Researcher: A histidine sits beside exposed isoleucines on a helix of our target, an SMI1/KNR4 family protein from Gammaproteobacteria.

The target sequence is MHMSTWKPITKSHLEGIIEISEFEMSSRAKIVWQKIKLPELQKWELSPLGDEGGGFWVVAIYGNCCLYFNDIEGGFNESTFTCWGEIDEYLSNQSELHHFVESVFINRG

The 92-residue starting minibinder is MKKFDRRELKKLIRALAKEFNTFEKFANIRKRLKAKYEGTPFSAFLEEVVGISIEEFGKLMKEAIEKVGFTDDDLKDEDAFVAEVMKLVDEQ

The predicted pose of the binder on its target:
């Protein structure tokens, strides 16, 4: 019999991670980030894997996509959303925020 | 400490080392960190992940630099410094 000690990441903990990543961003990445980031983090549903933690934190919204933090696997992931407050797809990439912004918005080629 | 949090902590230490990279800045590191980062997400991260205040973290940074040292009044061995701070964190 094992008792899990996993707990969902707190808002303040994730805000710290975001600020650390913002220091890593290039000037161009910071400009993009300021345009897409949510003014307040929102916890959206994604069943079943998000149920234990009450959802996952969405940090940015752009078009029909949201960027959320997967606090089970430790990474930022992009998904479409169909309904506000619900993430469409569970992904477990261990992407860092500044790398995500650079690769998706800056270095698209 | 989770693997992700350990990675983020190392990034924070590097960012602070780049900001406070001279002997003079390190001599006052505890006061400088408190003045600039108390109440910010950096301090909240340290409280959550390590369980210490930003000022006490400055004490660990000062202990680390005393072991690593400076070259020509600057911190030149950033990797050694990060490793030493992480060692001190692990001893908390």
């Amino acid at each position: 019999m094992h008792m899990s000690t996993w707990k969902p990441i707190t808002k303040s903990h994730l805000e710290g991670i975001i600020e650390i990543s913002e220091f890593e961003m290039s000037s161009r990445a910071k400009i993009v980030w300021q345009k897409i980031k949510l003014p307040e983090l929102q916890k959206w549903e994604l069943s079943p894997l998000g149920d234990e933690g009450g959802g996952f934190w969405v940090v940015a919204i752009y078009g029909n996509c949201c960027l959320y933090f997967n606090d089970i696997e430790g990474g930022f992931n992009e998904s479409t959303f169909t309904c506000w407050g619900e993430i469409d797809e569970y992904l477990s990439n261990q992407s860092e925020l500044h790398h995500f912004v650079e690769s998706v918005f800056i270095n698209r080629g | 400490m989770k693997k992700f949090d350990r990675r983020e902590l190392k990034k924070l230490i590097r960012a602070l080392a780049k900001e406070f990279n001279t002997f003079e800045k390190f001599a006052n590191i505890r006061k400088r960190l408190k003045a600039k980062y108390e109440g910010t997400p950096f301090s909240a991260f340290l409280e959550e992940v390590v369980g210490i205040s930003i000022e006490e973290f400055g004490k660990l940074m000062k202990e680390a630099i005393e072991k690593v040292g400076f070259t020509d009044d600057d911190l030149k061995d950033e990797d050694a410094f990060v490793a030493e701070v992480m060692k001190l964190v692990d001893e908390q």

Modeller: Every structure and effect here is computed by a model that predicts and rates the interface; none is measured. Each step mutates the baseline, the best binder so far, and is compared with it.

Researcher: Binder Phe42, in helix 3, touches target Glu19, Ile20 and Phe23. Would F42I be a gain or a loss for binding?

Modeller: A large predicted gain, so it joins the baseline. Ile42 keeps target Glu19 and Ile20, while binder Arg7 gains a hydrogen bond to target Gln94's backbone. A compact aliphatic group probably fits better than a ring.

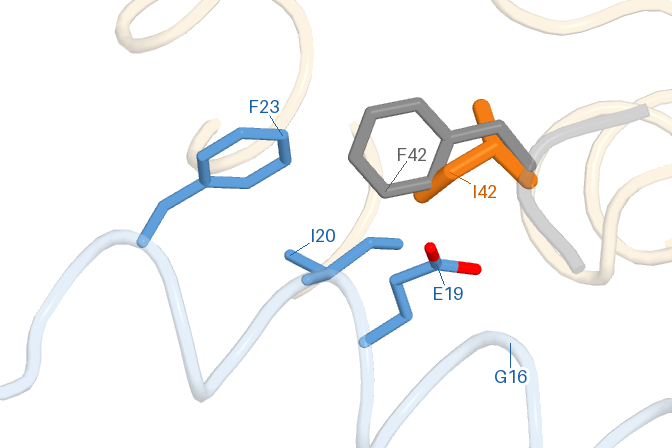
F42I, old side chain gray and new orange, with target Glu19, Ile20 and Phe23 in blue. Each close-up shows one of several predicted models, with close polar atoms joined by dashes; some don't hold up in repeat predictions, and the text doesn't count them.

Researcher: Binder Lys11, in helix 1, touches target Ile20 and Glu24 and salt-bridges Glu96. Does K11S do anything at all?

Modeller: Yes, it greatly weakens predicted binding. No reliable pose emerges, though losing the charge pair is a plausible cause.

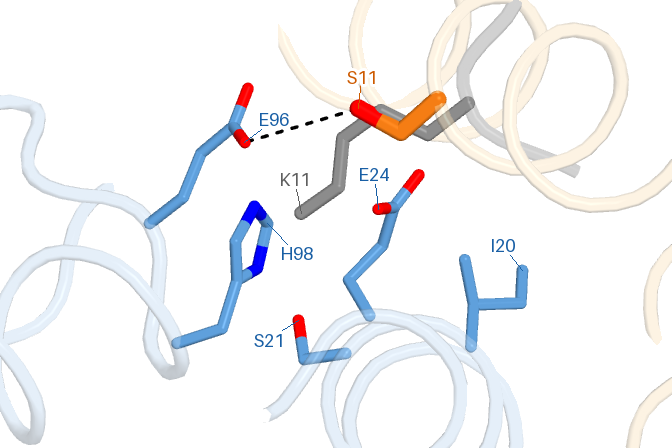
K11S beside target Ile20, Glu24 and Glu96.

Researcher: Binder Leu12, in helix 1, rests against target Ile20. Does L12F weaken or strengthen binding?

Modeller: It weakens it in the model. Phe12 also reaches target Phe23, but binder Arg7 loses its hydrogen bond, so the bulk may shift the helix.

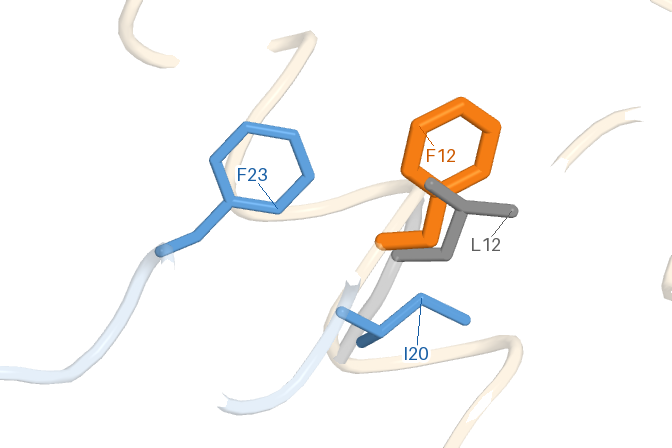
L12F beside target Ile20 and Phe23.

Researcher: Binder Arg7, in helix 1, bonds to target Gln94, and binder Glu48, in helix 3, touches target His13. Would R7Y with E48L be a gain or a loss?

Modeller: A large predicted loss. Neither replacement holds a stable target contact. Losing arginine's hydrogen bond may matter, but the two effects can't be separated.

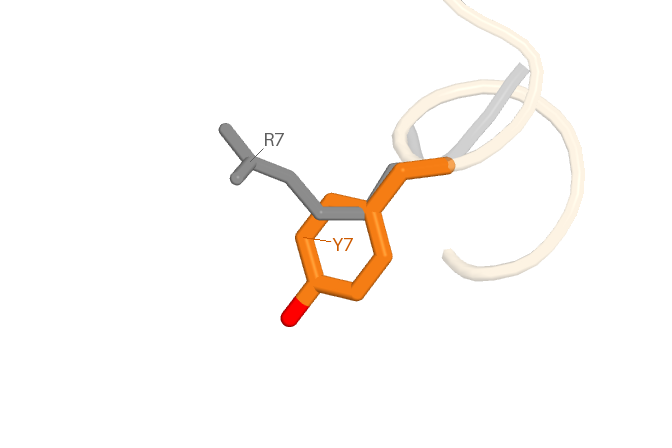
R7Y, with the old binder laid onto the new pose and no target residue near enough to draw.

Researcher: Binder Phe45, in helix 3, covers target His13, Ile17 and Ile20. Does F45M do anything?

Modeller: Not really, it's predicted to be neutral, so Phe45 stays. Methionine keeps those contacts and adds target Gly16, suggesting another large hydrophobic group can serve.

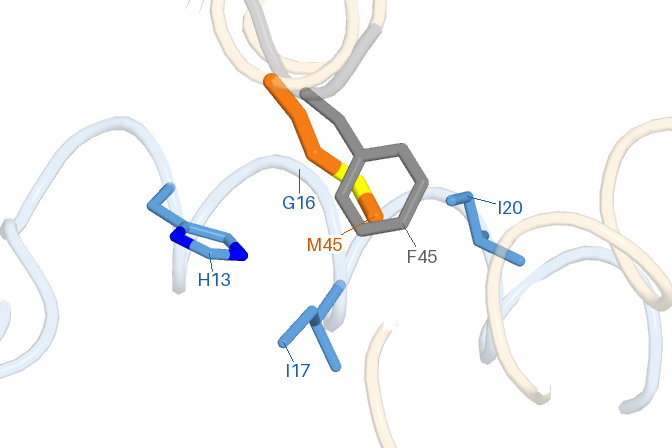
F45M beside target His13, Gly16, Ile17 and Ile20.

Researcher: Binder Lys11 pairs with target Glu96, and binder Ile42 touches target Glu19 and Ile20. Does K11H with I42M weaken or strengthen binding?

Modeller: It greatly weakens modelled binding. His11 trades the salt bridge for a hydrogen bond, and Met42 makes only a backbone hydrogen bond to target Glu19. Lost charge, lost packing or both could be responsible.

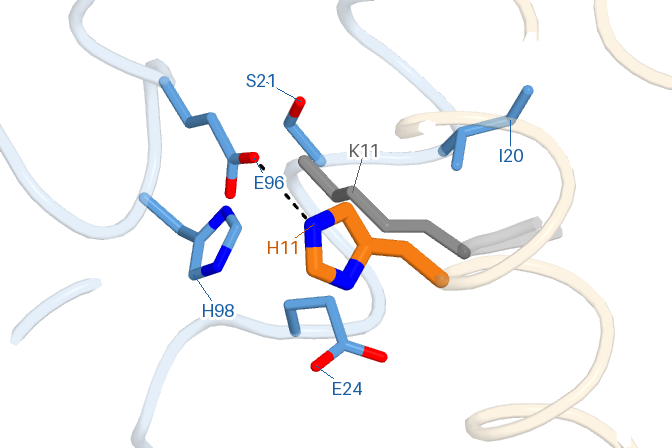
K11H beside target Glu24, Glu96 and His98.

Researcher: Binder Asp5, in helix 1, hydrogen-bonds to target His13. Would D5T be a gain or a loss?

Modeller: A large computed loss. Thr5 only grazes that histidine, and binder Phe45 loses target Ile17. A hydroxyl apparently can't replace the carboxylate.

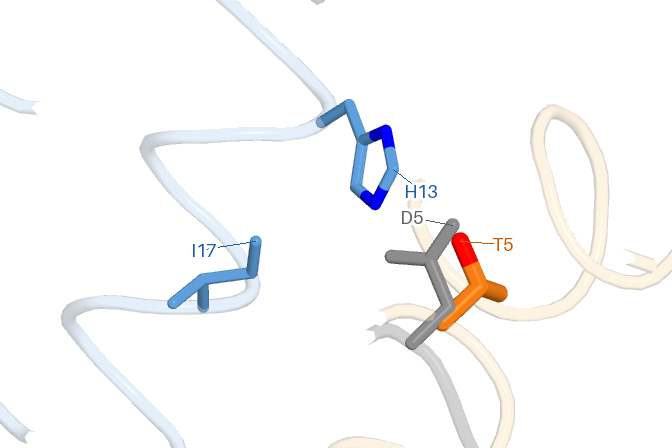
D5T beside target His13 and Ile17.

Researcher: Binder Glu8, in helix 1, touches target Ile17, and binder Val49, in helix 3, touches target His13. Does E8V with V49A change anything?

Modeller: Yes, it strengthens predicted binding, and both join the baseline. Val8 spans target Ile17 and Ile20, while Ala49 keeps target His13. Valine probably suits that greasy patch, and alanine may let helix 3 settle closer, but neither is tested alone.

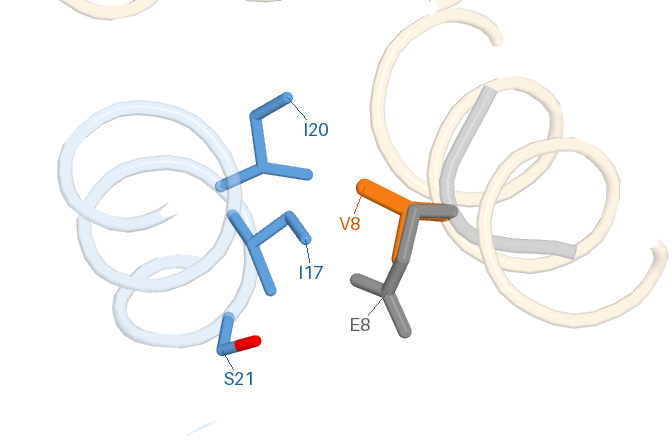
E8V beside target Ile17, Ile20 and Ser21.

Researcher: Binder Tyr37, in helix 2, brushes target Phe23, and binder Pro41, in helix 3, meets target Glu15 and Glu19. Does Y37V with P41F weaken or strengthen binding?

Modeller: It's predicted to weaken it greatly. Without a dependable pose, the contacts can't explain why.

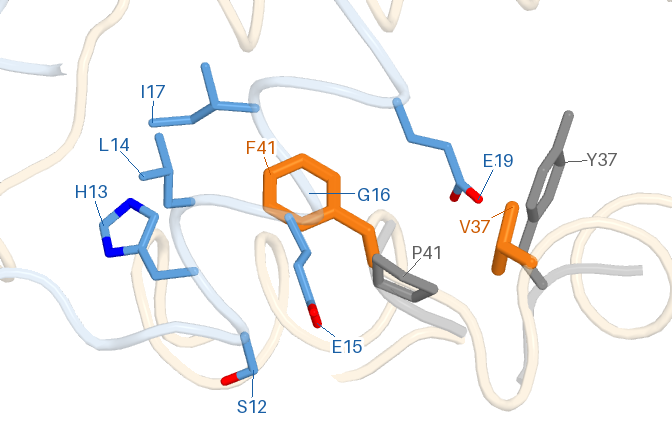
P41F and Y37V laid onto the earlier pose, with target Glu15, Gly16 and Glu19.

Researcher: Binder Phe4, in helix 1, nestles among target Ile17, Phe69, Gly74, Gly75 and Phe76, while binder Phe45 covers the target helix. Would F4A with F45Q be a gain or a loss?

Modeller: A large predicted loss, and the binder can't be placed reliably. Removing both rings probably strips away hydrophobic packing, though each one's share is unknown.

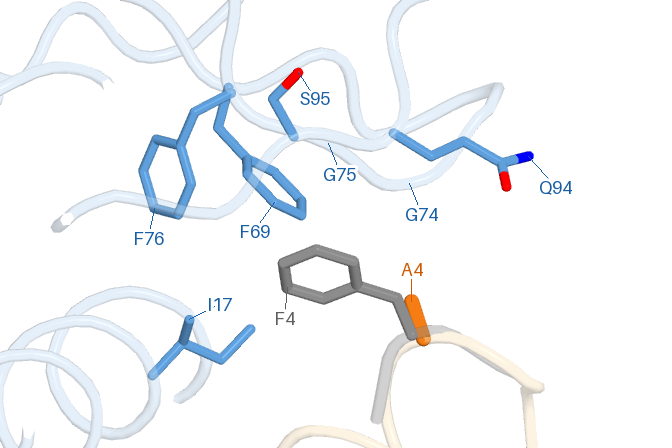
F4A laid onto the earlier pose, with target Ile17, Phe69 and Phe76.

Researcher: Binder Asp5 bonds to target His13, and binder Glu48 now bonds to target Thr10 and Ser12. Does D5P with E48N do anything?

Modeller: Yes, it greatly weakens computed binding. Those hydrogen bonds vanish, although Asn48 still touches target His13. Losing aspartate may be enough, given D5T.

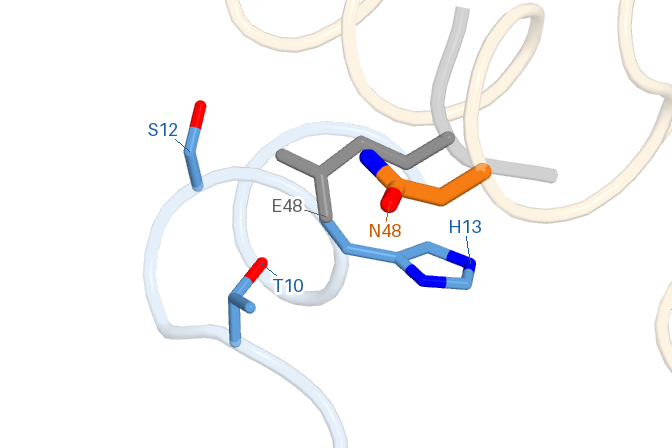
E48N beside target Thr10, Ser12 and His13.

Researcher: Binder Ile42 now touches target Glu19, Ile20 and Phe23. Does I42Y weaken or strengthen binding?

Modeller: It weakens it in the prediction. The unchanged contacts don't explain that, but as with phenylalanine, a ring seems to fit less well.

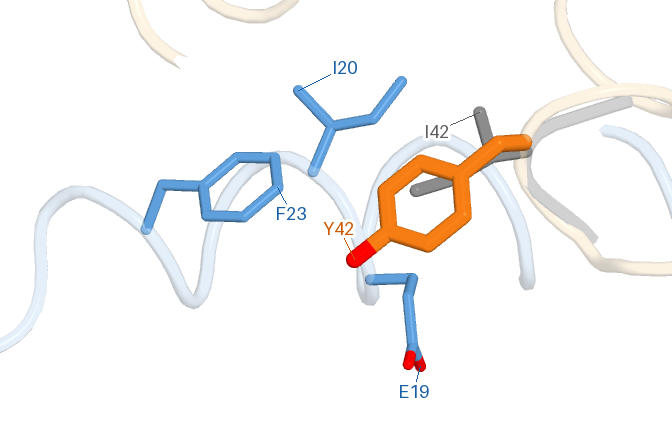
I42Y beside target Glu19, Ile20 and Phe23.

Researcher: Binder Ala49 lies against target His13. Would A49S be a gain or a loss?

Modeller: Neither one in the model, so Ala49 stays. Serine only skims the histidine, suggesting this contact contributes little.

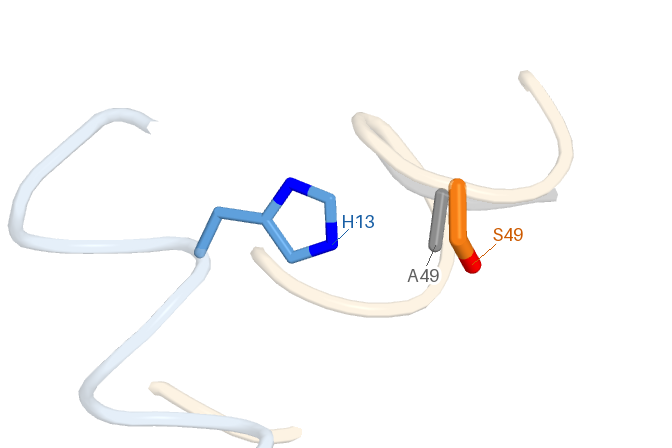
A49S beside target His13.

Researcher: Binder Leu12 still meets target Ile20. Does L12I do anything at all?

Modeller: Yes, it greatly weakens predicted binding. Ile12 keeps target Ile20, but binder Val8 loses it and binder Phe4 loses target Phe76. Branching next to the backbone may unsettle helix 1.

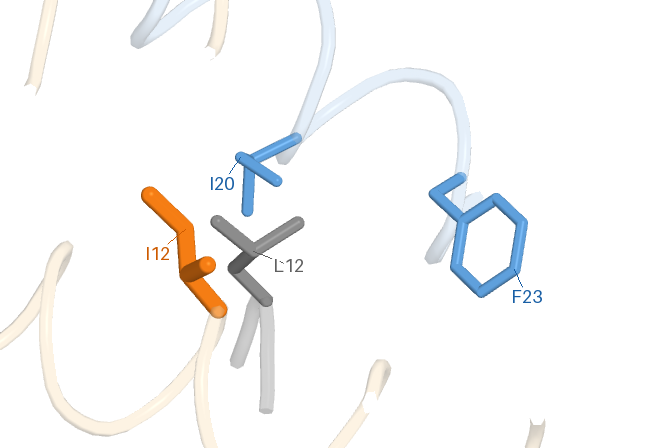
L12I beside target Ile20 and Phe23.

Researcher: Binder Phe45 covers target His13, Gly16, Ile17 and Ile20, and binder Glu48 bonds to target Thr10 and Ser12. Does F45N with E48N weaken or strengthen binding?

Modeller: It sharply weakens modelled binding. Asn45 loses target His13 and Ile17, and Asn48 loses target Thr10. A small polar group probably covers the isoleucines poorly, though neither mutation is isolated.

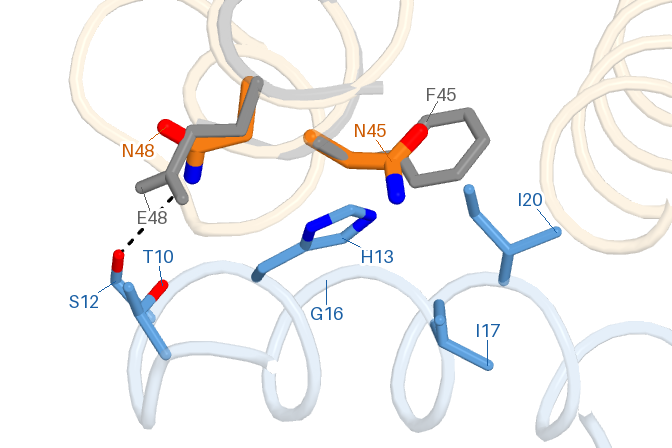
F45N and E48N with target Thr10, Ser12, His13, Ile17 and Ile20.

Researcher: Would L12V, shortening the binder leucine against target Ile20, be a gain or a loss?

Modeller: A large predicted loss. Val12 keeps that contact, but binder Ile42 loses target Ile20 and Phe23. Valine branches early like isoleucine, which again suggests leucine's shape matters.

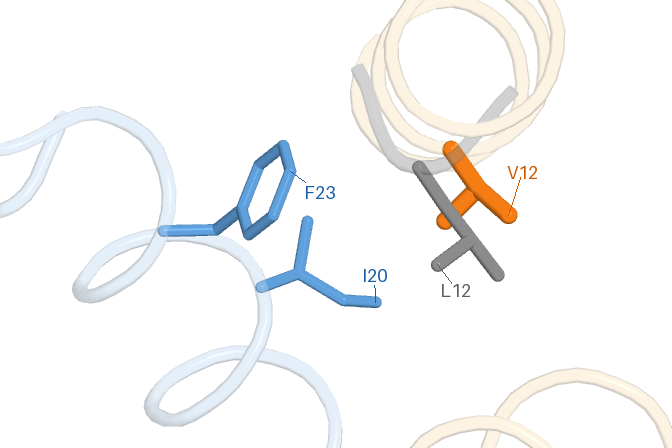
L12V beside target Ile20 and Phe23.

Researcher: Binder Glu48 touches target His13 and bonds to target Thr10 and Ser12. Does E48K do anything?

Modeller: Not really, predicted binding holds steady, and Glu48 stays. Lysine keeps only the histidine contact, so those hydrogen bonds appear dispensable.

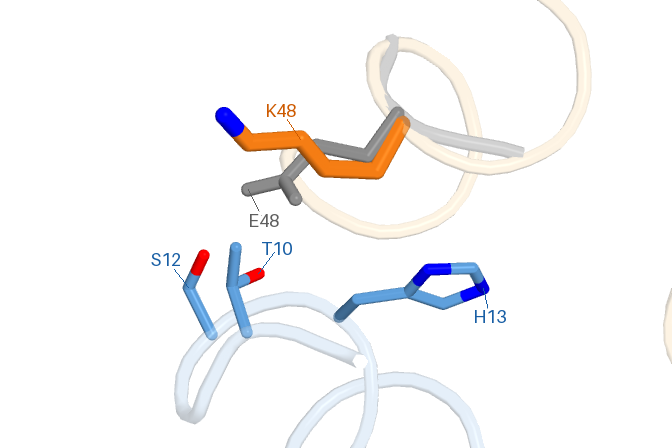
E48K beside target Thr10, Ser12 and His13.

Researcher: Which design ranks best overall?

Modeller: The one carrying F42I, E8V and V49A, with a confidently modelled interface and far better predicted binding than the start.

Its sequence is MKKFDRRVLKKLIRALAKEFNTFEKFANIRKRLKAKYEGTPISAFLEEAVGISIEEFGKLMKEAIEKVGFTDDDLKDEDAFVAEVMKLVDEQ

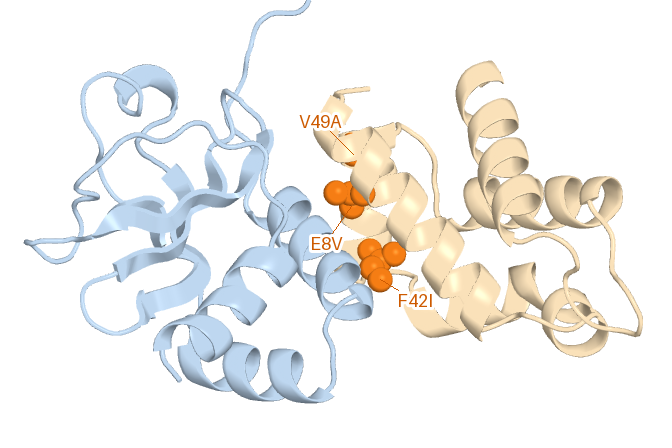
The final complex, target pale blue and binder pale orange, with side chains changed from the start as orange spheres.

Researcher: What does this target want from a binder?

Modeller: The predictions favor hydrophobic cover over target Ile17, Ile20 and Phe23. On the binder, that means leucine at 12, isoleucine at 42, and phenylalanine or methionine at 45. Phe4 and Val8 also appear favored, on evidence from paired mutations.

Around that patch, they favor binder Asp5 for target His13, binder Lys11 for target Glu24 and Glu96, and possibly binder Arg7 for target Gln94 and Glu96. Binder position 48 tolerates glutamate or lysine, and 49 alanine or serine.

They argue against rings at binder positions 12 and 42, early branching at 12, giving up Asp5 or Lys11, and probably polar side chains at 45.